Side-chain replacements in a nanobody against a CAP domain-containing protein

The target was a CAP domain-containing protein from Flavobacteriaceae, possibly a single domain of a longer chain. The site addressed by the nanobody lay across strands rich in aromatic side chains, bordered by loops and helices.

Target sequence: MIKSQTYSHTEYMIKTNDVSHTNFPERKNFLNERAGAKKVSENLAFGYSSAESVVNGWINSDSHRGAIEGDYTHFEVSAEQEANGYWYFTNIFVKK

Starting nanobody: QVQLVESGGGLVQAGASLRLSCAASGSIDYDGLSVMGWYRQAPGKQRELVAAIPSIGDIPNYADSVKGRFTISRDRAKNMVYLQMNSLKPEDTAVYYCNFVRHKGKTRTDSWGQGTQVTVSS

A model of the two together, with the target as the first chain:
Amino acid sequence: MIKSQTYSHTEYMIKTNDVSHTNFPERKNFLNERAGAKKVSENLAFGYSSAESVVNGWINSDSHRGAIEGDYTHFEVSAEQEANGYWYFTNIFVKK
Amino acid sequence: QVQLVESGGGLVQAGASLRLSCAASGSIDYDGLSVMGWYRQAPGKQRELVAAIPSIGDIPNYADSVKGRFTISRDRAKNMVYLQMNSLKPEDTAVYYCNFVRHKGKTRTDSWGQGTQVTVSS
């Protein structure tokens, strides 16, 4: 459930160049209704060369580390590479 | 609008070091969704990403071909980005370009420098 939302939004960001939380209310509502999510949070990133490096970047960011260390029970990350070699990432945390 | 100017290229022997500099003019929002990077283009080849330093977390990233030899760094106060290139090889010969990418709203903005030539002789 979470993976479908992270995958679709990562594709959207690359296709449209819109790196934003656009349609996050819809993603949150989907997870609330279909996956039993009580609390949902979303992180975005681009410009890292791998999924490993983006996780390290989030850990070393005070604002993003707070979400990683937050009161959540599940998460998924999707990563897609655009034509110039930059990776784009969507991460969603869920508390069920 | 960001303007980028590279410097520090030259002709060196294999095994030598060079330090490239990229001076940025204009306002750079380091807290936004942006990345500074170095690309290179050898004759007859496509431009390739060498190193990048994203705004989030300031964690550098490198192409496999340069890991352990090159270091990207940034001085936010001076709006400078550097590429320290150690243990240079003839295959590192290329024009090196500084690059800045920013996402703002539905717009991606790419800024490129003019390039600086690096030539590594065997």

Residues are numbered sequentially along each chain, without an antibody numbering scheme. Nothing was measured: every structure and outcome described here was computed.

In the starting model, the nanobody's CDR1 lay over target Phe46 and Tyr86, CDR2 ran beside target Gly47 to Ser49, and CDR3 reached target Asn17, Glu82 and Tyr88. Each trial was made on the best design so far, called the working design, and compared with it.

The first trial made the CDR1 and CDR2 replacements L33F+V35T+G57A, and binding was predicted to improve. Binder Phe33 kept the leucine's contacts with target Val19 and Phe46 and also reached Leu44. Binder Thr35, similar in shape to valine, still packed against target Phe46, Gly47 and Tyr86, while its hydroxyl allowed a hydrogen bond to the Gly47 backbone. Binder Ala57 only grazed the target. Elsewhere, binder Asn61 gained a backbone hydrogen bond to target Ser49, and binder Ile56 lost its hold on target Tyr48 and His64. Wider hydrophobic coverage and the new polar contacts could all have helped, but no single replacement could be credited. The variant became the working design.

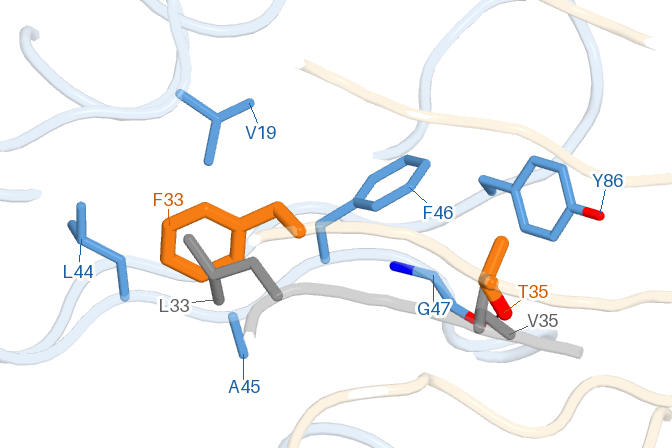
L33F and V35T near target Val19, Leu44, Phe46, Gly47 and Tyr86, with old side chains in gray, new ones in orange and target residues in blue. Dashes in these pictures mark polar contacts in a single prediction; the text goes by what most predictions agree on, which may be fewer bonds.

With G37F in CDR1, predicted engagement with the target faded. Binder Gly37 had only brushed target Tyr86. The phenylalanine packed against target Phe46, Gly47 and Tyr86, but binder Thr35 lost its hydrogen bond and its packing on the latter two. The ring appears to have competed for a surface that was already well occupied, and it was not kept.

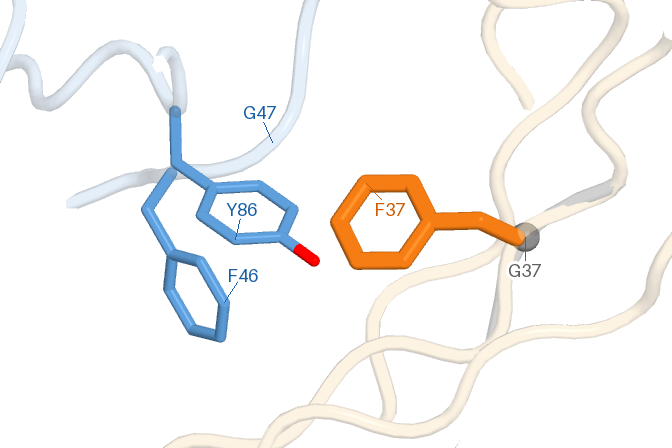
G37F near target Phe46, Gly47 and Tyr86, with the old binder laid onto the new pose.

The next trial combined A52R+T107D+R108W, which worsened predicted binding greatly. No reliable pose emerged. In the working design, binder Ala52 had rested on target Tyr48 and binder Thr107 had skimmed target Asn17. Binder Arg108, in CDR3, had packed against target Asn17, formed a salt bridge with Glu82 and hydrogen-bonded to Tyr88. Tryptophan cannot supply that charge pairing, and arginine may have been too large at position 52, but the effects could not be separated. All were discarded.

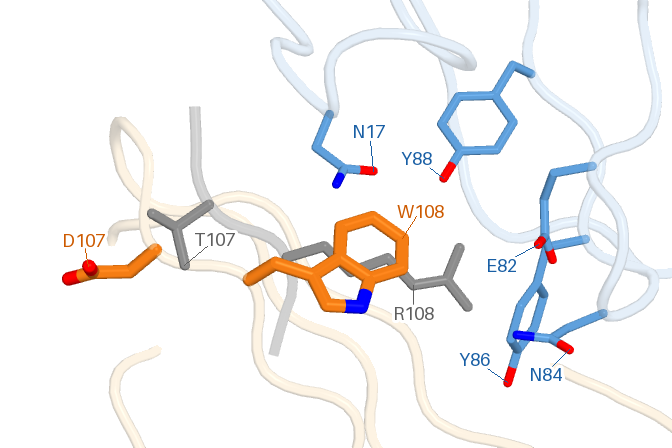
R108W and T107D near target Asn17, Glu82 and Tyr88, with the variant laid onto the earlier pose.

When V101D was introduced in CDR3, the model pointed to much looser binding. Binder Val101 had sat against the rings of target Phe46 and Tyr86, whereas the variant could not be placed with confidence. A carboxylate there would probably have to shed water without finding a compensating charge. Valine stayed.

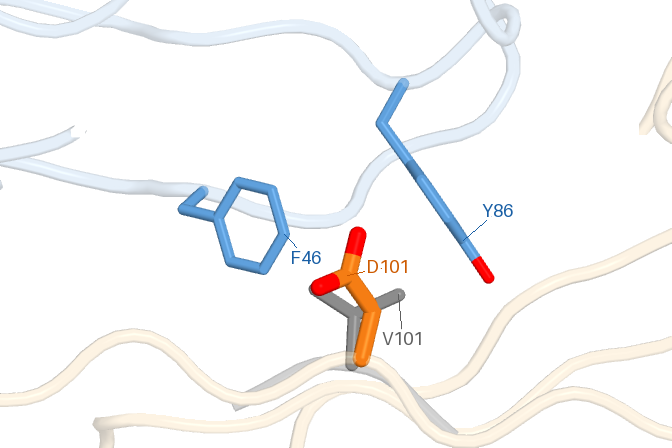
V101D beside target Phe46 and Tyr86, with the variant laid onto the earlier pose.

Had N61V been adopted in CDR2, binding would probably have been severely compromised. Binder Asn61 had packed against target Tyr48 and Ser53 and hydrogen-bonded to Ser49 through both side chain and backbone. Valine has no side-chain donor or acceptor, and the variant yielded no convincing complex. This edge of the site seemed to depend on the amide, which was retained.

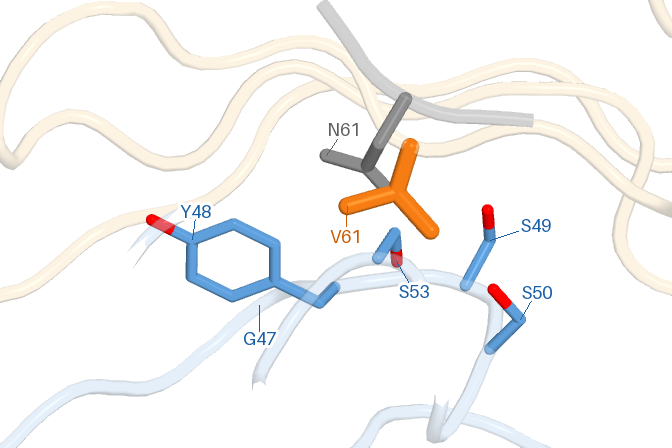
N61V near target Tyr48, Ser49 and Ser53, with the variant laid onto the earlier pose.

The I56E variant, also altered in CDR2, was predicted to engage the target more strongly. Binder Ile56 no longer had a steady contact in the working design, and the glutamate only grazed target Leu44. Some distance away, the backbone of binder Gly37 gained a hydrogen bond to target Tyr86. A charged residue may suit a largely unengaged position better than a hydrophobic one, though the local contacts did not explain the gain. This variant became the working design.

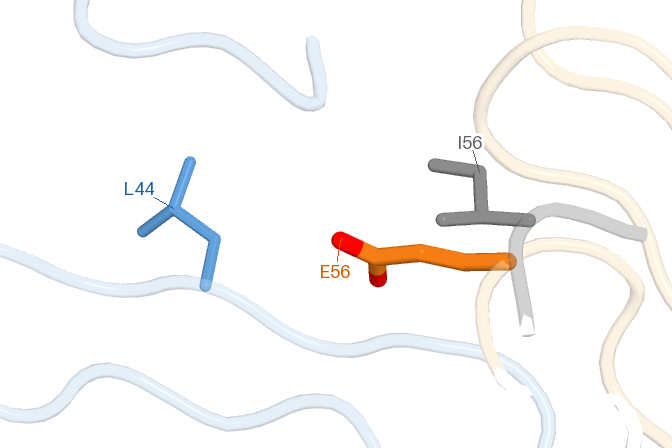
I56E near target Leu44.

P54R, in the same loop, made modelled binding far worse. Binder Pro54 had fitted against target Gly47 and Tyr48. The arginine instead hydrogen-bonded to the backbone of target Leu44, packed against Ala45 and formed a salt bridge with Asp62. The nanobody shifted, however, and binder Thr35 came away from target Gly47 and Tyr86. The new salt bridge apparently did not repay the loss of that close fit, so proline remained.

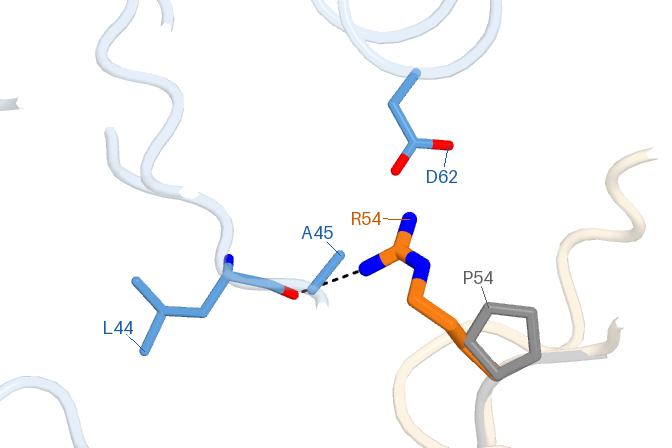
P54R near target Leu44, Ala45 and Asp62, with the old binder laid onto the new pose.

On introducing D31S in CDR1, predicted binding held about steady. Neither aspartate nor serine made a lasting contact with the target, so removing the charge presumably mattered little. The working design kept Asp31.

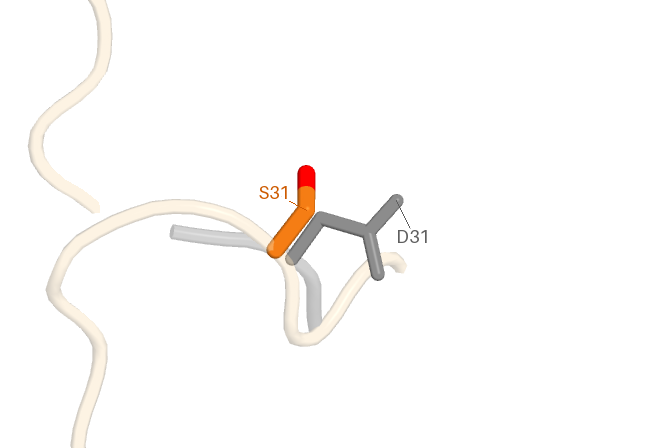
D31S, with no target residue close enough to be drawn.

With F33L+A52I+G105L, binding would probably have been badly compromised. Binder Leu33 touched the same target residues as the phenylalanine, and binder Leu105 lost the glycine's light contact with the target loop at Asn17 to Val19. Binder Ile52 packed against target Trp58 instead of Tyr48. In the shifted pose, binder Thr35 left target Gly47 and Tyr86 and bonded to the Phe46 backbone, while binder Tyr39 moved onto target Tyr48. Extra bulk at position 52 was a plausible cause, but it was not tested alone here. None of these replacements was carried forward.

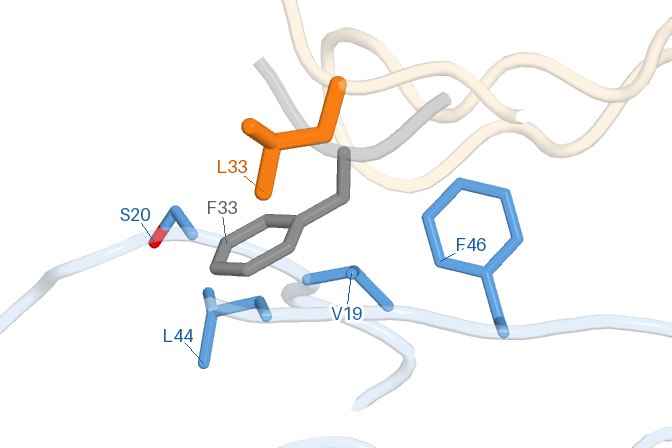
F33L near target Val19, Leu44 and Phe46, with the old binder laid onto the new pose.

The K106Y variant's predicted engagement remained about the same. Lysine and tyrosine at this CDR3 position both packed against target Asp18. The lysine had formed no salt bridge there, which may explain why its charge was dispensable. Lys106 was left in place.

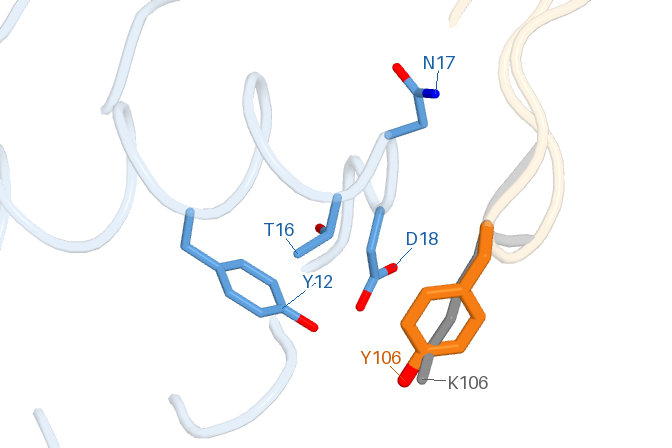
K106Y near target Asn17 and Asp18.

F33T worsened binding in the model. Binder Phe33 had spanned target Val19, Leu44 and Phe46, whereas threonine made only glancing contact with Phe46. Binder Pro54 also lost its packing against target Gly47. A short, polar side chain seemed unable to cover this hydrophobic patch, and phenylalanine was kept.

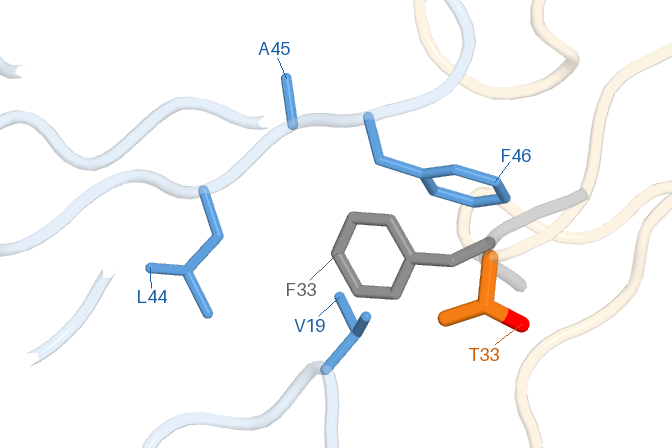
F33T near target Val19, Leu44 and Phe46.

Introducing H103F in CDR3 gave looser predicted binding. Binder His103 had packed among target Asn17, Val19, Phe46 and Tyr88, with hydrogen bonds to the Asn17 backbone and to Tyr88. Phenylalanine preserved most of the packing but lost both the hydrogen bonding and the contact with Tyr88. The position appeared to need the imidazole nitrogens as well as a flat ring, so histidine stayed.

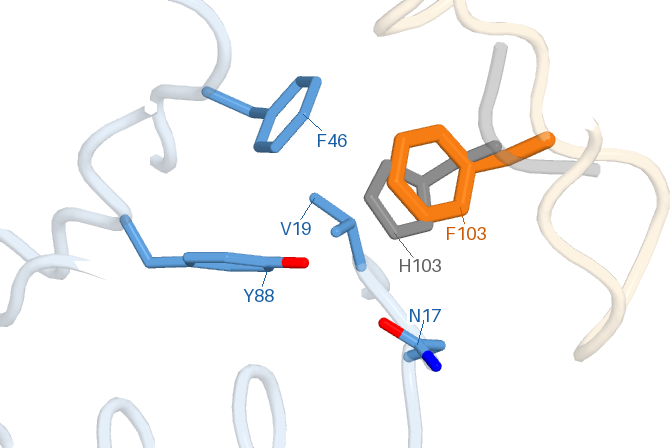
H103F among target Asn17, Val19, Phe46 and Tyr88.

Once K104R was made at the neighboring position, binding was expected to improve. Both side chains are positively charged, and neither held a steady contact with the target, so the contacts offered no explanation. The variant became the working design.

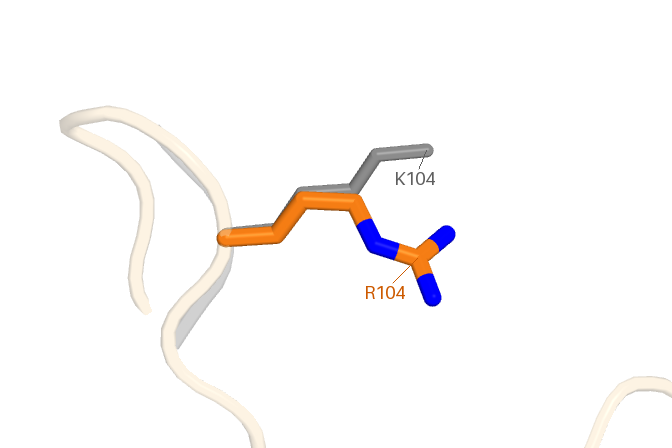
K104R, with no target residue close enough to be drawn.

The R108L variant's engagement fell sharply in the prediction. Leucine offered hydrophobic bulk but could reproduce neither the arginine's salt bridge with target Glu82 nor its hydrogen bond to Tyr88, and the model found no dependable pose. The replacement was dropped.

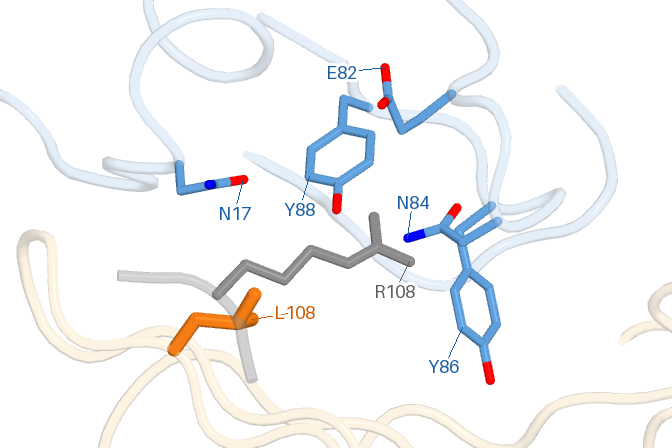
R108L near target Asn17, Glu82 and Tyr88.

R108S, at the same position, made predicted binding far worse. It too left the placement of the nanobody uncertain. Serine can form hydrogen bonds, but it is short and uncharged. Taken with the leucine result, this suggested that bridging target Glu82 and Tyr88 called for the reach and charge of arginine, which was retained.

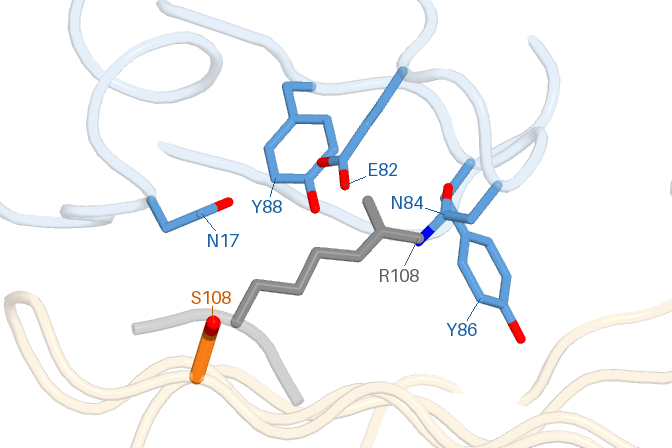
R108S near target Asn17, Glu82 and Tyr88.

When A57I+H103L+G105R was introduced, the model indicated much weaker binding. Binder Ile57 packed against target Trp58, where alanine had only grazed Tyr48, and binder Arg105 found no stable partner. Binder Leu103 kept the histidine's packing but none of its hydrogen bonds, and binder Arg108 lost its bond to target Tyr88. The loss of polar contacts echoed H103F, although the other replacements may have shared the blame. The working design was unchanged.

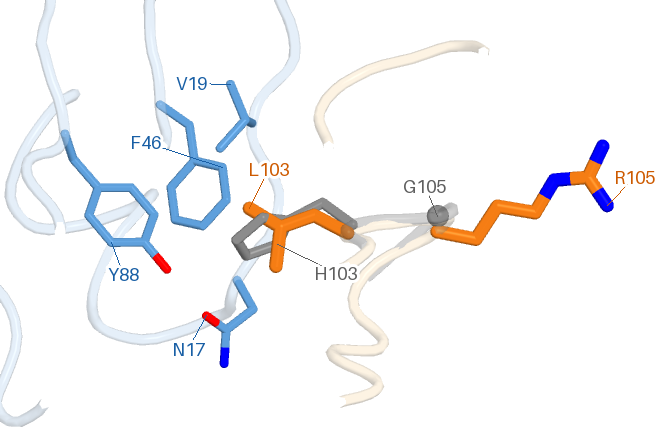
H103L and G105R near target Asn17, Val19, Phe46 and Tyr88.

Had F33I+S34K+T35R been adopted in CDR1, binding would likely have suffered greatly. No trustworthy pose was obtained. Binder Phe33 had covered the target's hydrophobic patch, Ser34 had brushed target Phe46, and Thr35 had nestled against the target's Gly47 backbone. Long cationic side chains may have fitted poorly on this close, uncharged surface, but no individual cause was established. The set was discarded.

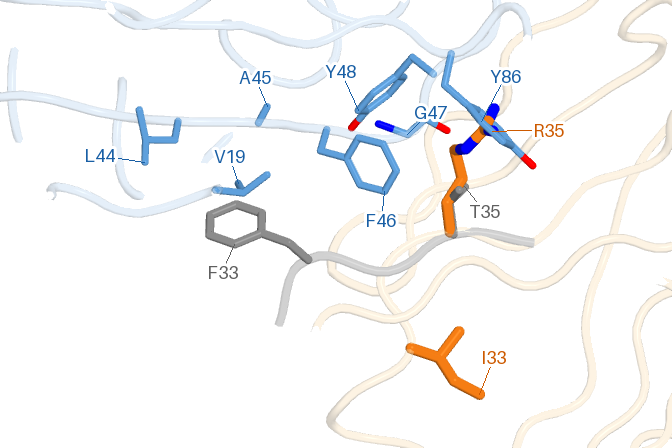
T35R and F33I near target Val19, Leu44, Phe46, Gly47 and Tyr86, with the variant laid onto the earlier pose.

With A52P in CDR2, predicted engagement declined steeply. Binder Ala52 had touched target Tyr48, and proline extended that packing to Ser49 and Tyr86. Yet backbone hydrogen bonds were lost between binder Gly37 and target Tyr86, and between binder Asn61 and target Ser49. The bulkier, rigid ring may have held the surfaces slightly apart, consistent with the poor showing of the other variants that enlarged this position. Alanine was kept.

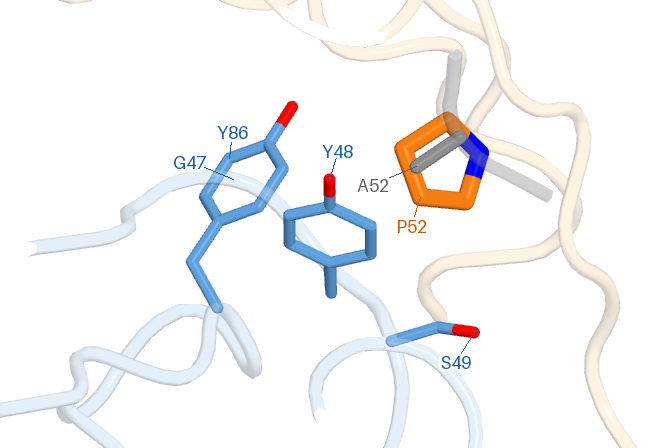
A52P near target Gly47, Tyr48, Ser49 and Tyr86.

The best design overall therefore carried L33F+V35T+I56E+G57A+K104R. It was predicted to bind far better than the starting nanobody, with moderate confidence in the modelled interface.

Final nanobody: QVQLVESGGGLVQAGASLRLSCAASGSIDYDGFSTMGWYRQAPGKQRELVAAIPSEADIPNYADSVKGRFTISRDRAKNMVYLQMNSLKPEDTAVYYCNFVRHRGKTRTDSWGQGTQVTVSS

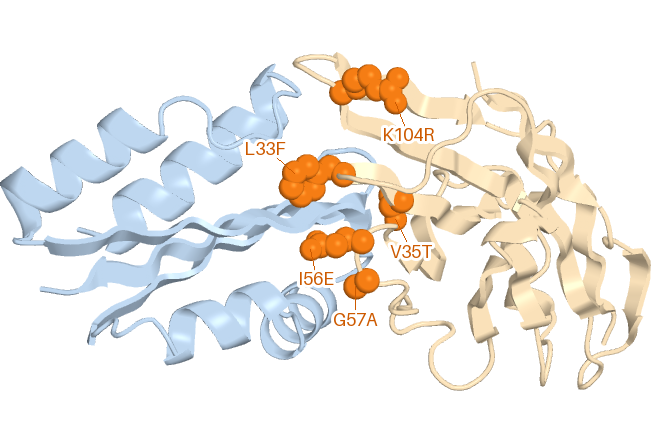
The final complex, with the target in pale blue, the binder in pale orange and side chains that differ from the start as orange spheres.

The predictions favored a binder that covered the target's aromatic strands closely and met the polar groups around them. They favored a large hydrophobic residue such as Phe33 over target Val19, Leu44 and Phe46, and a nonpolar Val101 against target Phe46 and Tyr86. Compact residues suited the stretch around target Gly47 and Tyr48, namely binder Thr35, Gly37, Ala52 and Pro54. At the edges, the preferred binder residues were Asn61 for hydrogen bonds to target Ser49, His103 for those to target Asn17 and Tyr88, and Arg108 for the salt bridge with target Glu82. Binder positions 31 and 106 tolerated the replacements tried, while Glu56 and Arg104 were favored for reasons that remained unclear. The predictions argued against placing a charge on the aromatic core, stripping the edge residues of their polar groups, or adding bulk that won new contacts at the expense of existing hydrogen bonds.